Binder mutations against a Pasteurellaceae transcriptional regulator

The surface covered by this 69-residue minibinder is a largely helical face of a transcriptional regulator from Pasteurellaceae, possibly one domain of the full protein. It mixes tyrosines and small side chains with polar and positively charged ones. The structures and all effects on binding are a prediction model's plausible guesses, and none is measured.

Target sequence: MALNHAKGREEPPLPSNPKFRNLRFQTSPQELIAQVLKQEPSKWLSVKEITYQAMKLDGQEIEEVIPYKQSQTIACTLNYLKYKSLVEKCLIDNSQHWRLRTLEQG

Starting binder: MKAKPNTDRRFYDLLEEFVEQFLKTKKAYTKEELRRLAKERGFPPEQAEEVVGSLIEILEWLKENFDED

Computed backbone of the complex, before any changes:
């Protein structure tokens, strides 16, 4: 059977881990977070704000309440990026806020 | 209004330490250890099982997505 024969549409590359798409996001959360934070690099964004924007970029519908699973994935990915020294965190009004790390450090 | 414990600031603080510890040590956690972590962070027993479930899902996700140090 030649399913490749029906392949004529261009699709964006999927992440290397398909479980990632099935559970939380279709695109890599690292790439989505990078896009969100690059929009206003000097601003501090809360986890909720980043999750909202990442879901919009990922093409997901958002109801009034951001789903817990997406928030968890974003928060986890942010902490990974912080471990890699790519983002930084501060507490504003008792809430974690994040932005891209400044480039003054090598 | 009933907030779920996994959106609590306590949960996000716990998550920060949990992710760092996993990335540094690749420690395998048992359910009992996860319950102890939740208790240490002030989650009462009725909320602790939901917190543990979330941490298990996060651990599986970390293994699939961030296991390259």
């Amino acid at each position: 059977m030649a399913l490749n024969h029906a392949k004529g549409r261009e699709e964006p590359p999927l992440p290397s881990n398909p479980k990632f798409r099935n559970l939380r996001f279709q695109t890599s959360p690292q790439e989505l977070i990078a896009q969100v934070l690059k929009q206003e690099p000097s601003k501090w964004l809360s986890v909720k704000e980043i999750t909202y924007q990442a879901m919009k970029l990922d093409g997901q519908e958002i109801e009034e309440v951001i789903p817990y699973k997406q928030s968890q994935t974003i928060a986890c990915t942010l902490n990974y990026l912080k471990y890699k020294s790519l983002v930084e965190k501060c507490l504003i009004d008792n809430s974690q806020h994040w932005r891209l790390r400044t480039l003054e450090q090598g | 209004m009933k907030a779920k414990p996994n959106t609590d600031r306590r949960f996000y603080d716990l998550l920060e330490e949990f992710v760092e510890q996993f990335l540094k040590t690749k420690k395998a956690y048992t359910k009992e250890e996860l319950r102890r972590l939740a208790k240490e962070r002030g989650f009462p027993p009725e909320q602790a099982e939901e917190v543990v479930g979330s941490l298990i899902e996060i651990l599986e996700w970390l293994k699939e997505n961030f296991d390259e140090d």

Mutations are always in the binder, and target residues are marked as such. Each design is made from and compared with the working design, the best so far, which changes only where stated.

Problem. What happens with glutamine in place of Thr7, alanine in place of both Glu16 and Leu23, and isoleucine in place of Val19, all in helix 1?

Solution. By the model, binding becomes far less likely, and no reliable pose emerges. Alanine probably cannot replace Glu16's salt bridges to target Lys82 and Lys89, or Leu23's packing against target Tyr80 and Tyr83.

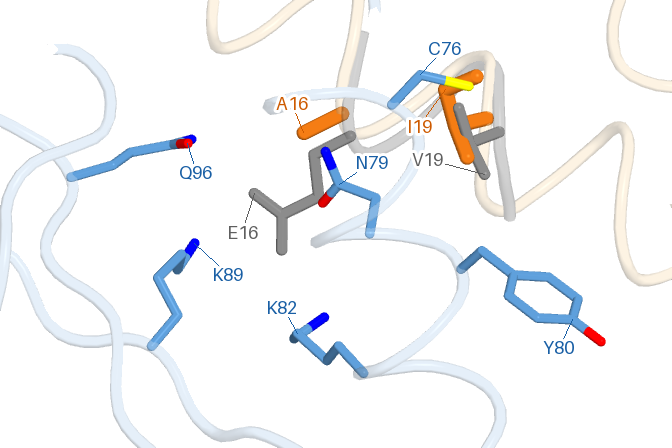
Ala16 and Ile19 overlaid on the earlier pose near target Asn79, Lys82 and Lys89, with old side chains gray, new ones orange and target residues blue. Here and below, any dashes link polar atoms that lie close in one sampled model; some don't hold up in repeat predictions, and the text doesn't count them.

Problem. How does helix 1 take aspartate in place of Glu16, tyrosine in place of Val19 and arginine in place of Lys24?

Solution. This design is far less likely to bind, by the model, which cannot place it confidently. Aspartate may be too short for the target lysines, and tyrosine may crowd the spot where Val19 meets target Cys76 and Asn79.

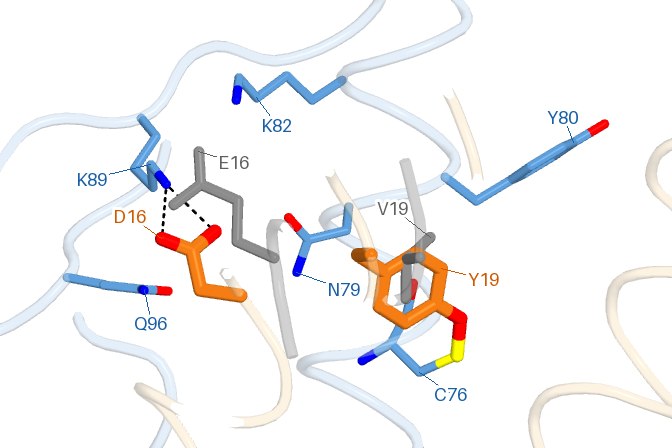
Asp16 and Tyr19 near target Cys76, Asn79, Lys82 and Lys89.

Problem. What follows from aspartate in place of Leu15, phenylalanine in place of Leu23, arginine in place of Lys24 and histidine in place of Phe66?

Solution. The predicted chance of binding falls steeply, leaving no dependable pose. Leu15 rests on target Ala75 and Cys76, where burying a charge would presumably be costly. Histidine may also poorly replace Phe66 against target Gln30, Thr77 and Tyr80.

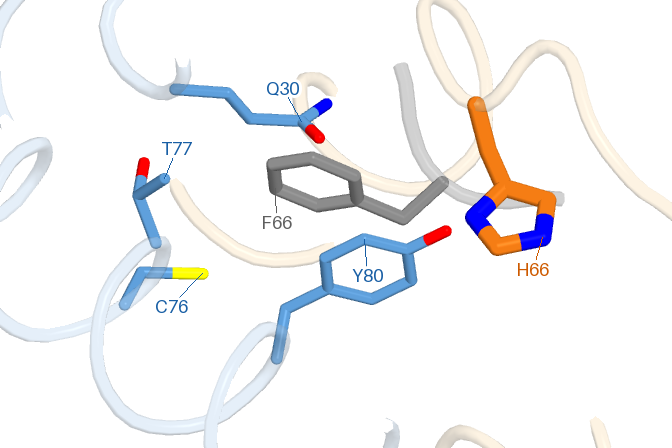
His66 overlaid on the earlier pose near target Gln30, Thr77 and Tyr80.

Problem. What about proline in place of both Lys2 and Glu20, with arginine in place of Lys24?

Solution. The model finds this more likely to bind, and it becomes the working design. Position 20, in helix 1, trades a salt bridge with target Lys82 for packing on target Tyr83, whose aromatic face may suit proline's ring. Arg24 only grazes that tyrosine, and Pro2, in a loop, makes no lasting contact. Glu16 leaves target Asn79, and Val19 leaves target Cys76. No single mutation can be credited.

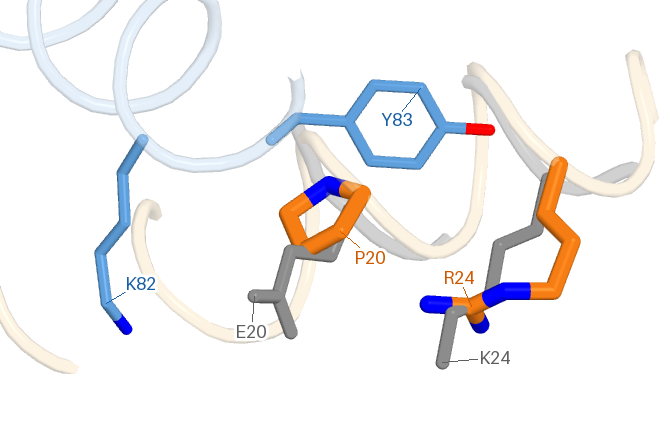
Pro20 and Arg24 with target Lys82 and Tyr83.

Problem. Early in helix 1, what is the effect of arginine in place of Asn6, lysine in place of Arg9 and proline in place of Asp13?

Solution. Binding is far less likely, by the model, and the pose is unresolved. In the working design, Arg9 hydrogen-bonds to target Asn94 and Asp13 to target Gln96. Proline cannot make that side-chain bond and may distort the helix here.

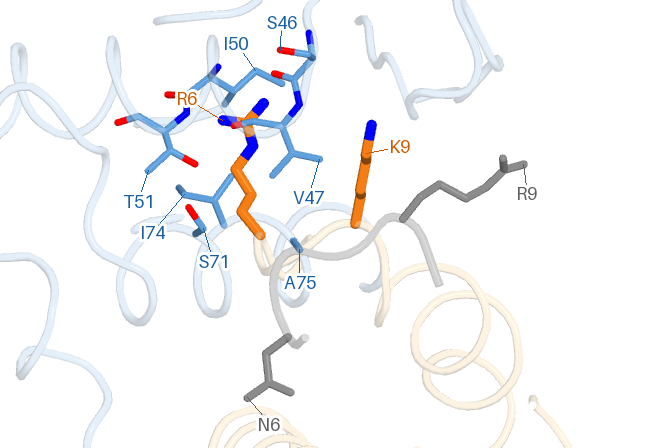
Arg6 and Lys9 overlaid on the earlier pose near target Val47, Ser71 and Ala75.

Problem. How does the binder fare with methionine in place of Leu23, valine in place of Arg24, glutamate in place of Leu62 and arginine in place of Phe66?

Solution. The model rates it far less likely to bind and settles on no pose. In helix 3, Leu62 covers target Cys76, while Phe66 lies against target Gln30 and Tyr80. Charges probably suit this packing badly.

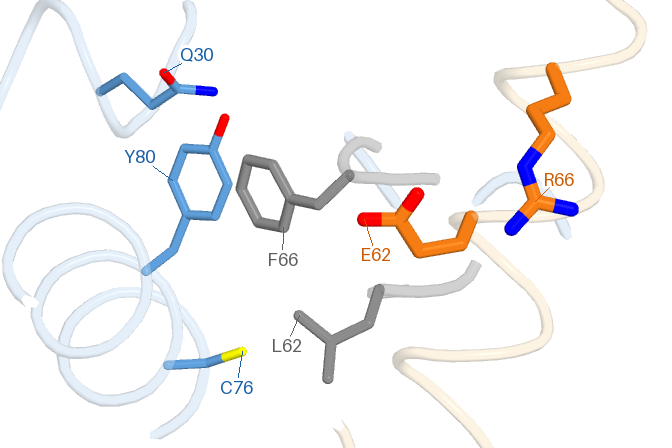
Glu62 and Arg66 overlaid on the earlier pose near target Gln30, Cys76 and Tyr80.

Problem. What comes of proline in place of Val19 and aspartate in place of both Glu57 and Glu64?

Solution. Binding looks far less likely to the model, with no convincing placement. Proline may bend helix 1 where Val19 meets target Asn79. In helix 3, aspartate may fall short of Glu57's salt-bridge partners, target Arg24 and Lys69.

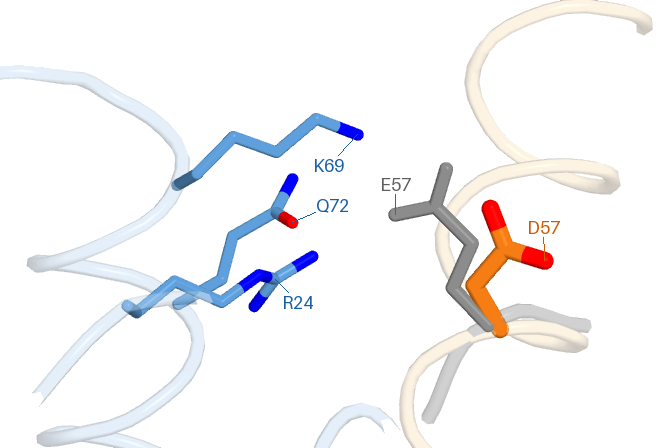
Asp57 overlaid on the earlier pose near target Arg24 and Lys69.

Problem. What changes with phenylalanine in place of Tyr12 and lysine in place of Glu57?

Solution. By the model, the design is far less likely to bind. Phe12 keeps tyrosine's contacts with target Val47, Ala75 and Gln96, and Trp61 gains one with target Leu23. Lys57, however, loses the salt bridges to target Arg24 and Lys69, so a positive charge facing positive residues is the likelier cause.

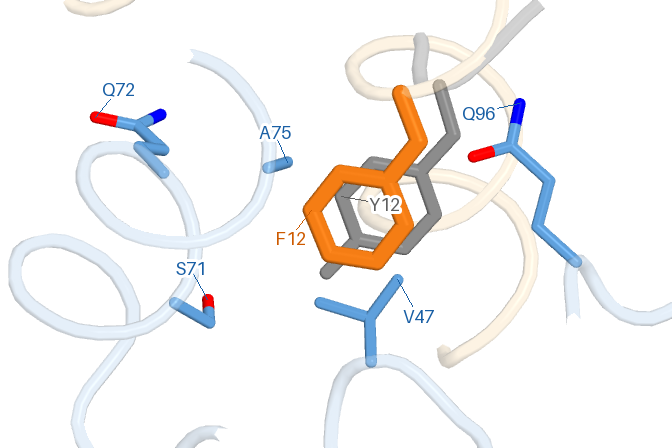
Phe12 among target Val47, Ala75 and Gln96.

Problem. What results from tyrosine in place of Arg9, leucine in place of Tyr12, phenylalanine in place of Glu16 and methionine in place of Phe66?

Solution. Predicted binding becomes far less likely, without a trustworthy pose. Phenylalanine cannot reproduce Glu16's salt bridges or its hydrogen bond to target Gln96, and leucine may underfill the space by target Val47 and Ala75.

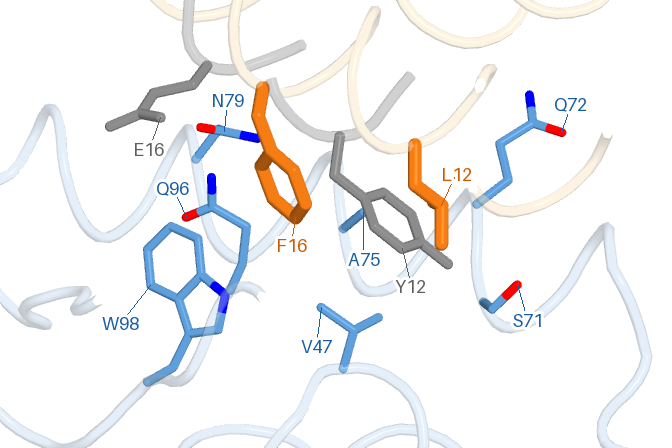
Phe16 and Leu12 near target Val47, Ala75, Asn79 and Gln96.

Problem. What if tyrosine in place of Arg9 is paired with valine in place of Leu62?

Solution. The pair is far less likely to bind, by the model. Tyr9 exchanges contacts with target Leu91 and Asn94 for target Ser95. The shorter Val62 hardly reaches target Cys76, and Trp61 loses target Thr77, although Glu64 gains target Arg21. Looser packing along helix 3 may be responsible.

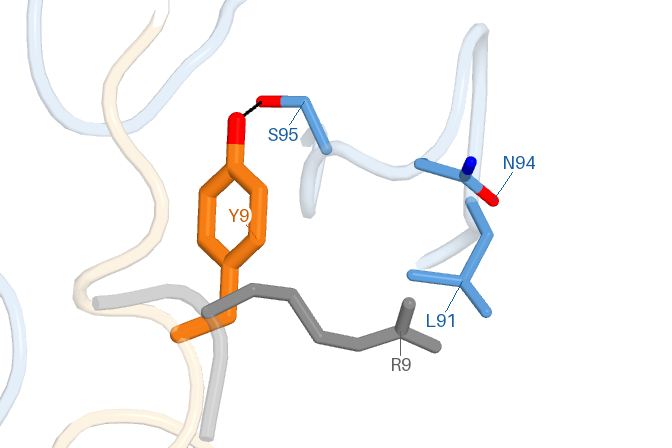
Tyr9 with target Leu91, Asn94 and Ser95.

Problem. What does tyrosine in place of Arg9 do alongside glutamine in place of Ile58, glycine in place of Trp61 and methionine in place of Asn65?

Solution. Binding is more likely, by the model, and this is the new working design. Trp61's broad packing disappears and the binder shifts. Gln58 lies against target Thr73 and Cys76, Met65 spans target Leu23, Gln30, Thr77 and Tyr80, and Leu62 reaches target Tyr80. Tyr9 again meets target Ser95, and Tyr12 hydrogen-bonds to target Ser71. Phe66 loses its packing and Asp13 its hydrogen bond. Removing the bulky ring may let helix 3 reseat, though no mutation is tested alone.

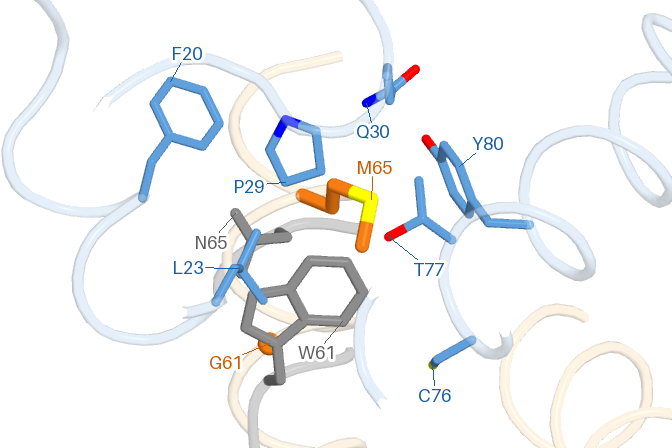
Gly61 and Met65 with target Leu23, Gln30, Thr77 and Tyr80.

Problem. How about glutamine in place of both Met1 and Asp8?

Solution. The model judges this more likely to bind, so both mutations pass into the working design. Gln8, in helix 1, lies against target Tyr68 and hydrogen-bonds to target Ser71, where aspartate made no stable contact. Its longer, neutral side chain plausibly explains the gain, since Gln1 stays clear of the target and Tyr9 loses target Ser95.

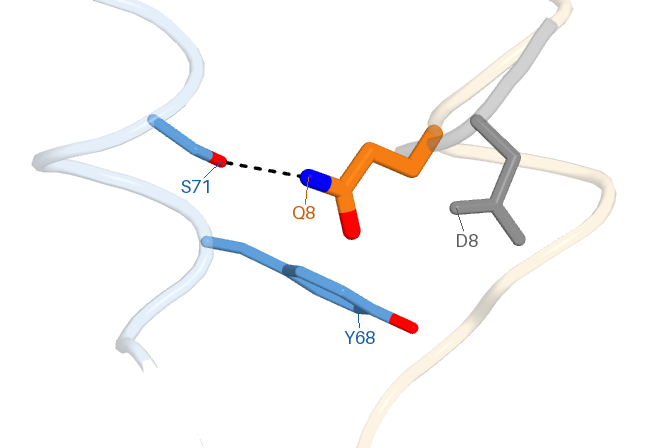
Gln8 with target Tyr68 and Ser71.

Problem. What is the effect of methionine in place of Leu23, aspartate in place of Gln47 and alanine in place of Glu68?

Solution. It is about as likely to bind, by the model, and is not kept. Met23, flexible and hydrophobic, preserves the packing on target Tyr80 and Tyr83, while position 47 remains out of contact. Ala68 gives up a salt bridge to target Lys19, apparently a dispensable one, and Glu64 picks up target Phe20.

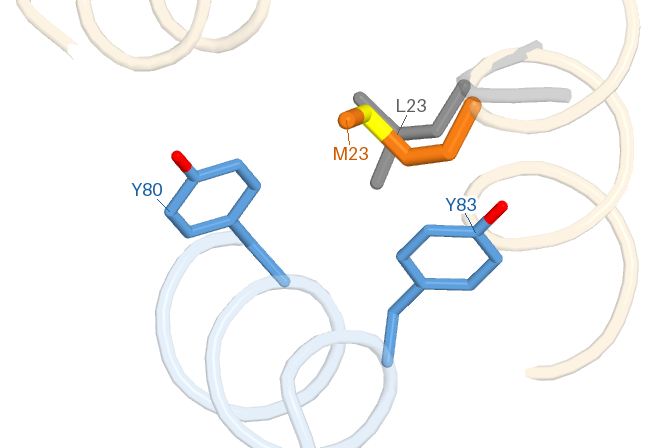
Met23 with target Tyr80 and Tyr83.

Problem. What happens with glutamine in place of Phe11, leucine in place of Tyr12, threonine in place of Ser54 and leucine in place of Gly61?

Solution. The modelled chance of binding drops sharply. Leu12 loses tyrosine's packing on target Val47 and hydrogen bond to target Ser71. Gln11 trades packing on target Gln72 for a hydrogen bond to target Tyr68, and Thr54 loses serine's bonds to target Lys69 and Gln72. Leu61 meets target Thr73 and Cys76, but Gln58's bond to that threonine goes. The losses seem to outweigh the gains.

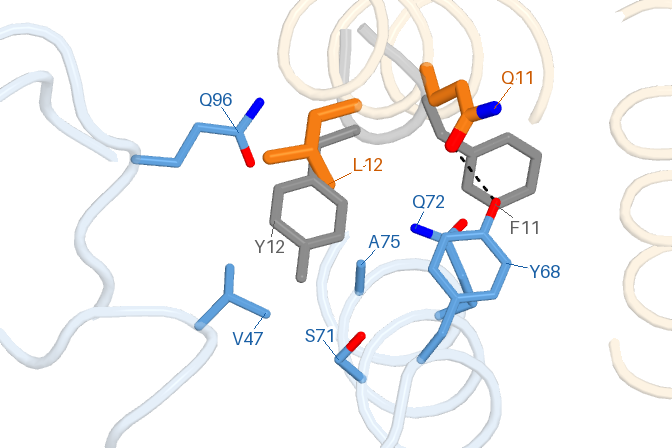
Leu12 and Gln11 near target Val47, Tyr68, Ser71 and Gln72.

Problem. What follows from glutamine in place of Lys4 and proline in place of Asp13?

Solution. By the model, binding is far less likely. Position 4 loses a faint touch on target Tyr68, position 13 still brushes target Gln96, and Ser54 loses its bond to target Lys69. These small changes hardly explain the drop; proline may strain helix 1.

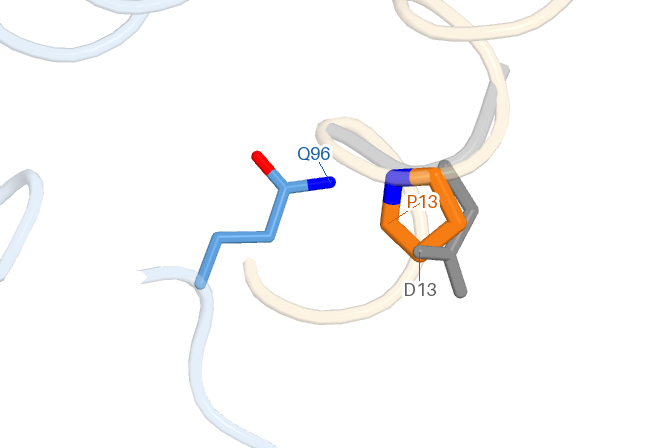
Pro13 beside target Gln96.

Problem. How does the binder take glutamine in place of Glu16, arginine in place of Pro20, asparagine in place of Leu23 and methionine in place of Leu62?

Solution. The model considers it far less likely to bind and offers no firm pose. Gln16 lacks the charge to pair with target Lys82 and Lys89, which Arg20 may repel. Polar Asn23 probably fits the target tyrosines poorly.

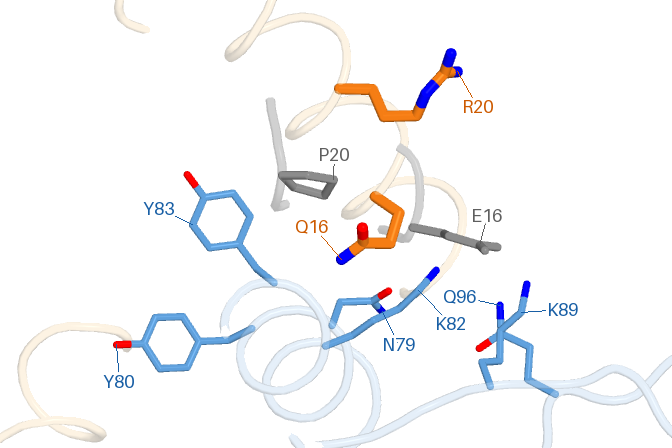
Gln16 and Arg20 overlaid on the earlier pose near target Lys82, Tyr83 and Lys89.

Problem. What about isoleucine in place of Leu23, leucine in place of Gln58 and alanine in place of Glu68?

Solution. This is less likely to bind, by the model. Ile23 still meets both target tyrosines, and Ala68 again drops the salt bridge, a loss tolerated earlier. Leu58 touches target Gln72 and Cys76 but cannot make glutamine's hydrogen bond to target Thr73, and Ser54 loses target Lys69. Those missing bonds may account for the decline.

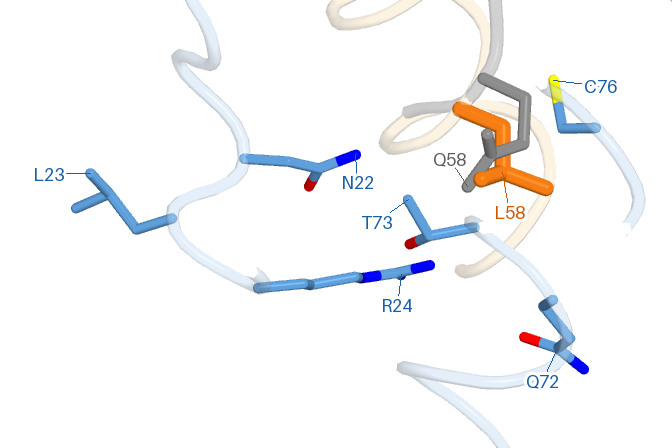
Leu58 among target Gln72, Thr73 and Cys76.

Problem. What comes of glutamate in place of Asp13, asparagine in place of Leu23, aspartate in place of Glu57 and glutamine in place of Glu68?

Solution. Binding becomes far less likely in the model, and the placement is uncertain. Asn23 again sets a polar group against aromatic rings, while Asp57 may not reach Glu57's partners, target Asn22 and Arg24.

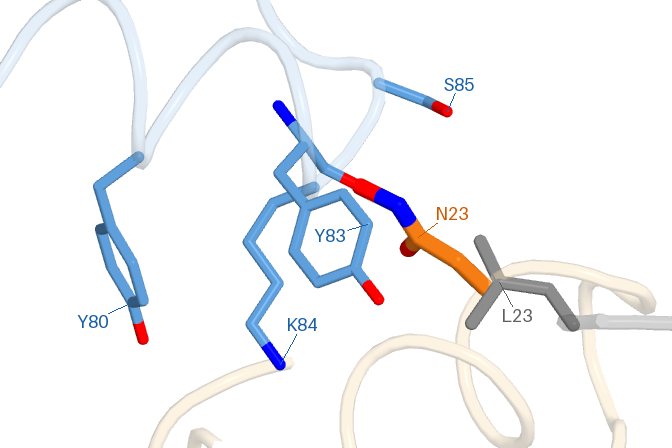
Asn23 near target Tyr80 and Tyr83.

Problem. What results from leucine in place of Asp13, threonine in place of Glu57 and phenylalanine in place of both Leu23 and Glu64?

Solution. By the model, it is far less likely to bind, with no well-defined pose. Threonine cannot form a salt bridge with target Arg24. Phenylalanine may be too bulky at 23, and at 64 it removes an acid beside target Lys19.

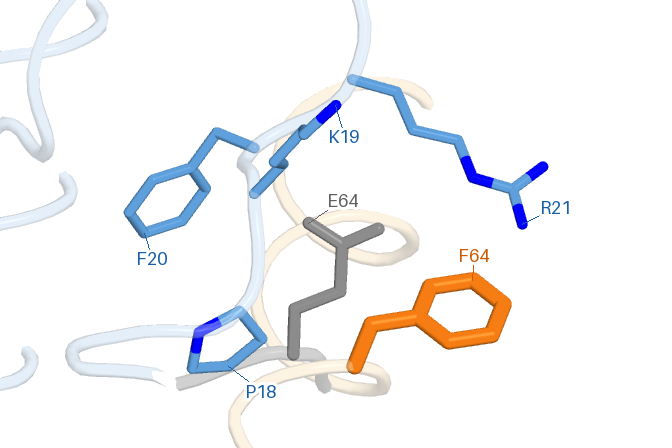
Phe64 near target Lys19, Phe20 and Arg21.

The best design overall is the one that introduces Gln1 and Gln8, retaining Pro2, Tyr9, Pro20, Arg24, Gln58, Gly61 and Met65. The model is confident of its interface and finds it far more likely to bind than the starting binder.

Final binder: QPAKPNTQYRFYDLLEEFVPQFLRTKKAYTKEELRRLAKERGFPPEQAEEVVGSLIEQLEGLKEMFDED

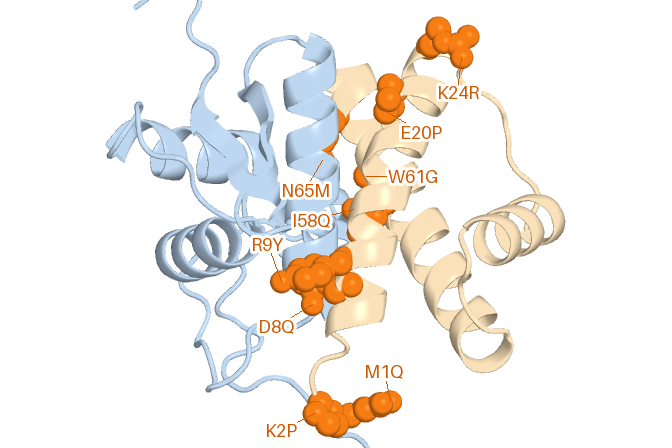
The final complex, with the target pale blue, the binder pale orange and side chains that differ from the start as orange spheres.

The predictions favor hydrophobic packing around target Ala75, Cys76, Tyr80 and Tyr83: leucine at binder positions 15 and 62, valine at 19, proline at 20, leucine or methionine at 23, and methionine at 65 together with glycine at 61. Aromatic rings at 11 and 12 cover target Gln72 and Val47. Binder Gln8, Tyr12, Ser54 and Gln58 supply hydrogen bonds, and glutamates at 16 and 57 reach the target's positive charges.

They disfavor shortening, neutralizing or reversing those glutamates, putting charged or polar groups at 15, 23 or 62, and placing leucine at 12 or proline at 13 or 19. Because the mutations come in groups, each of these preferences remains an inference.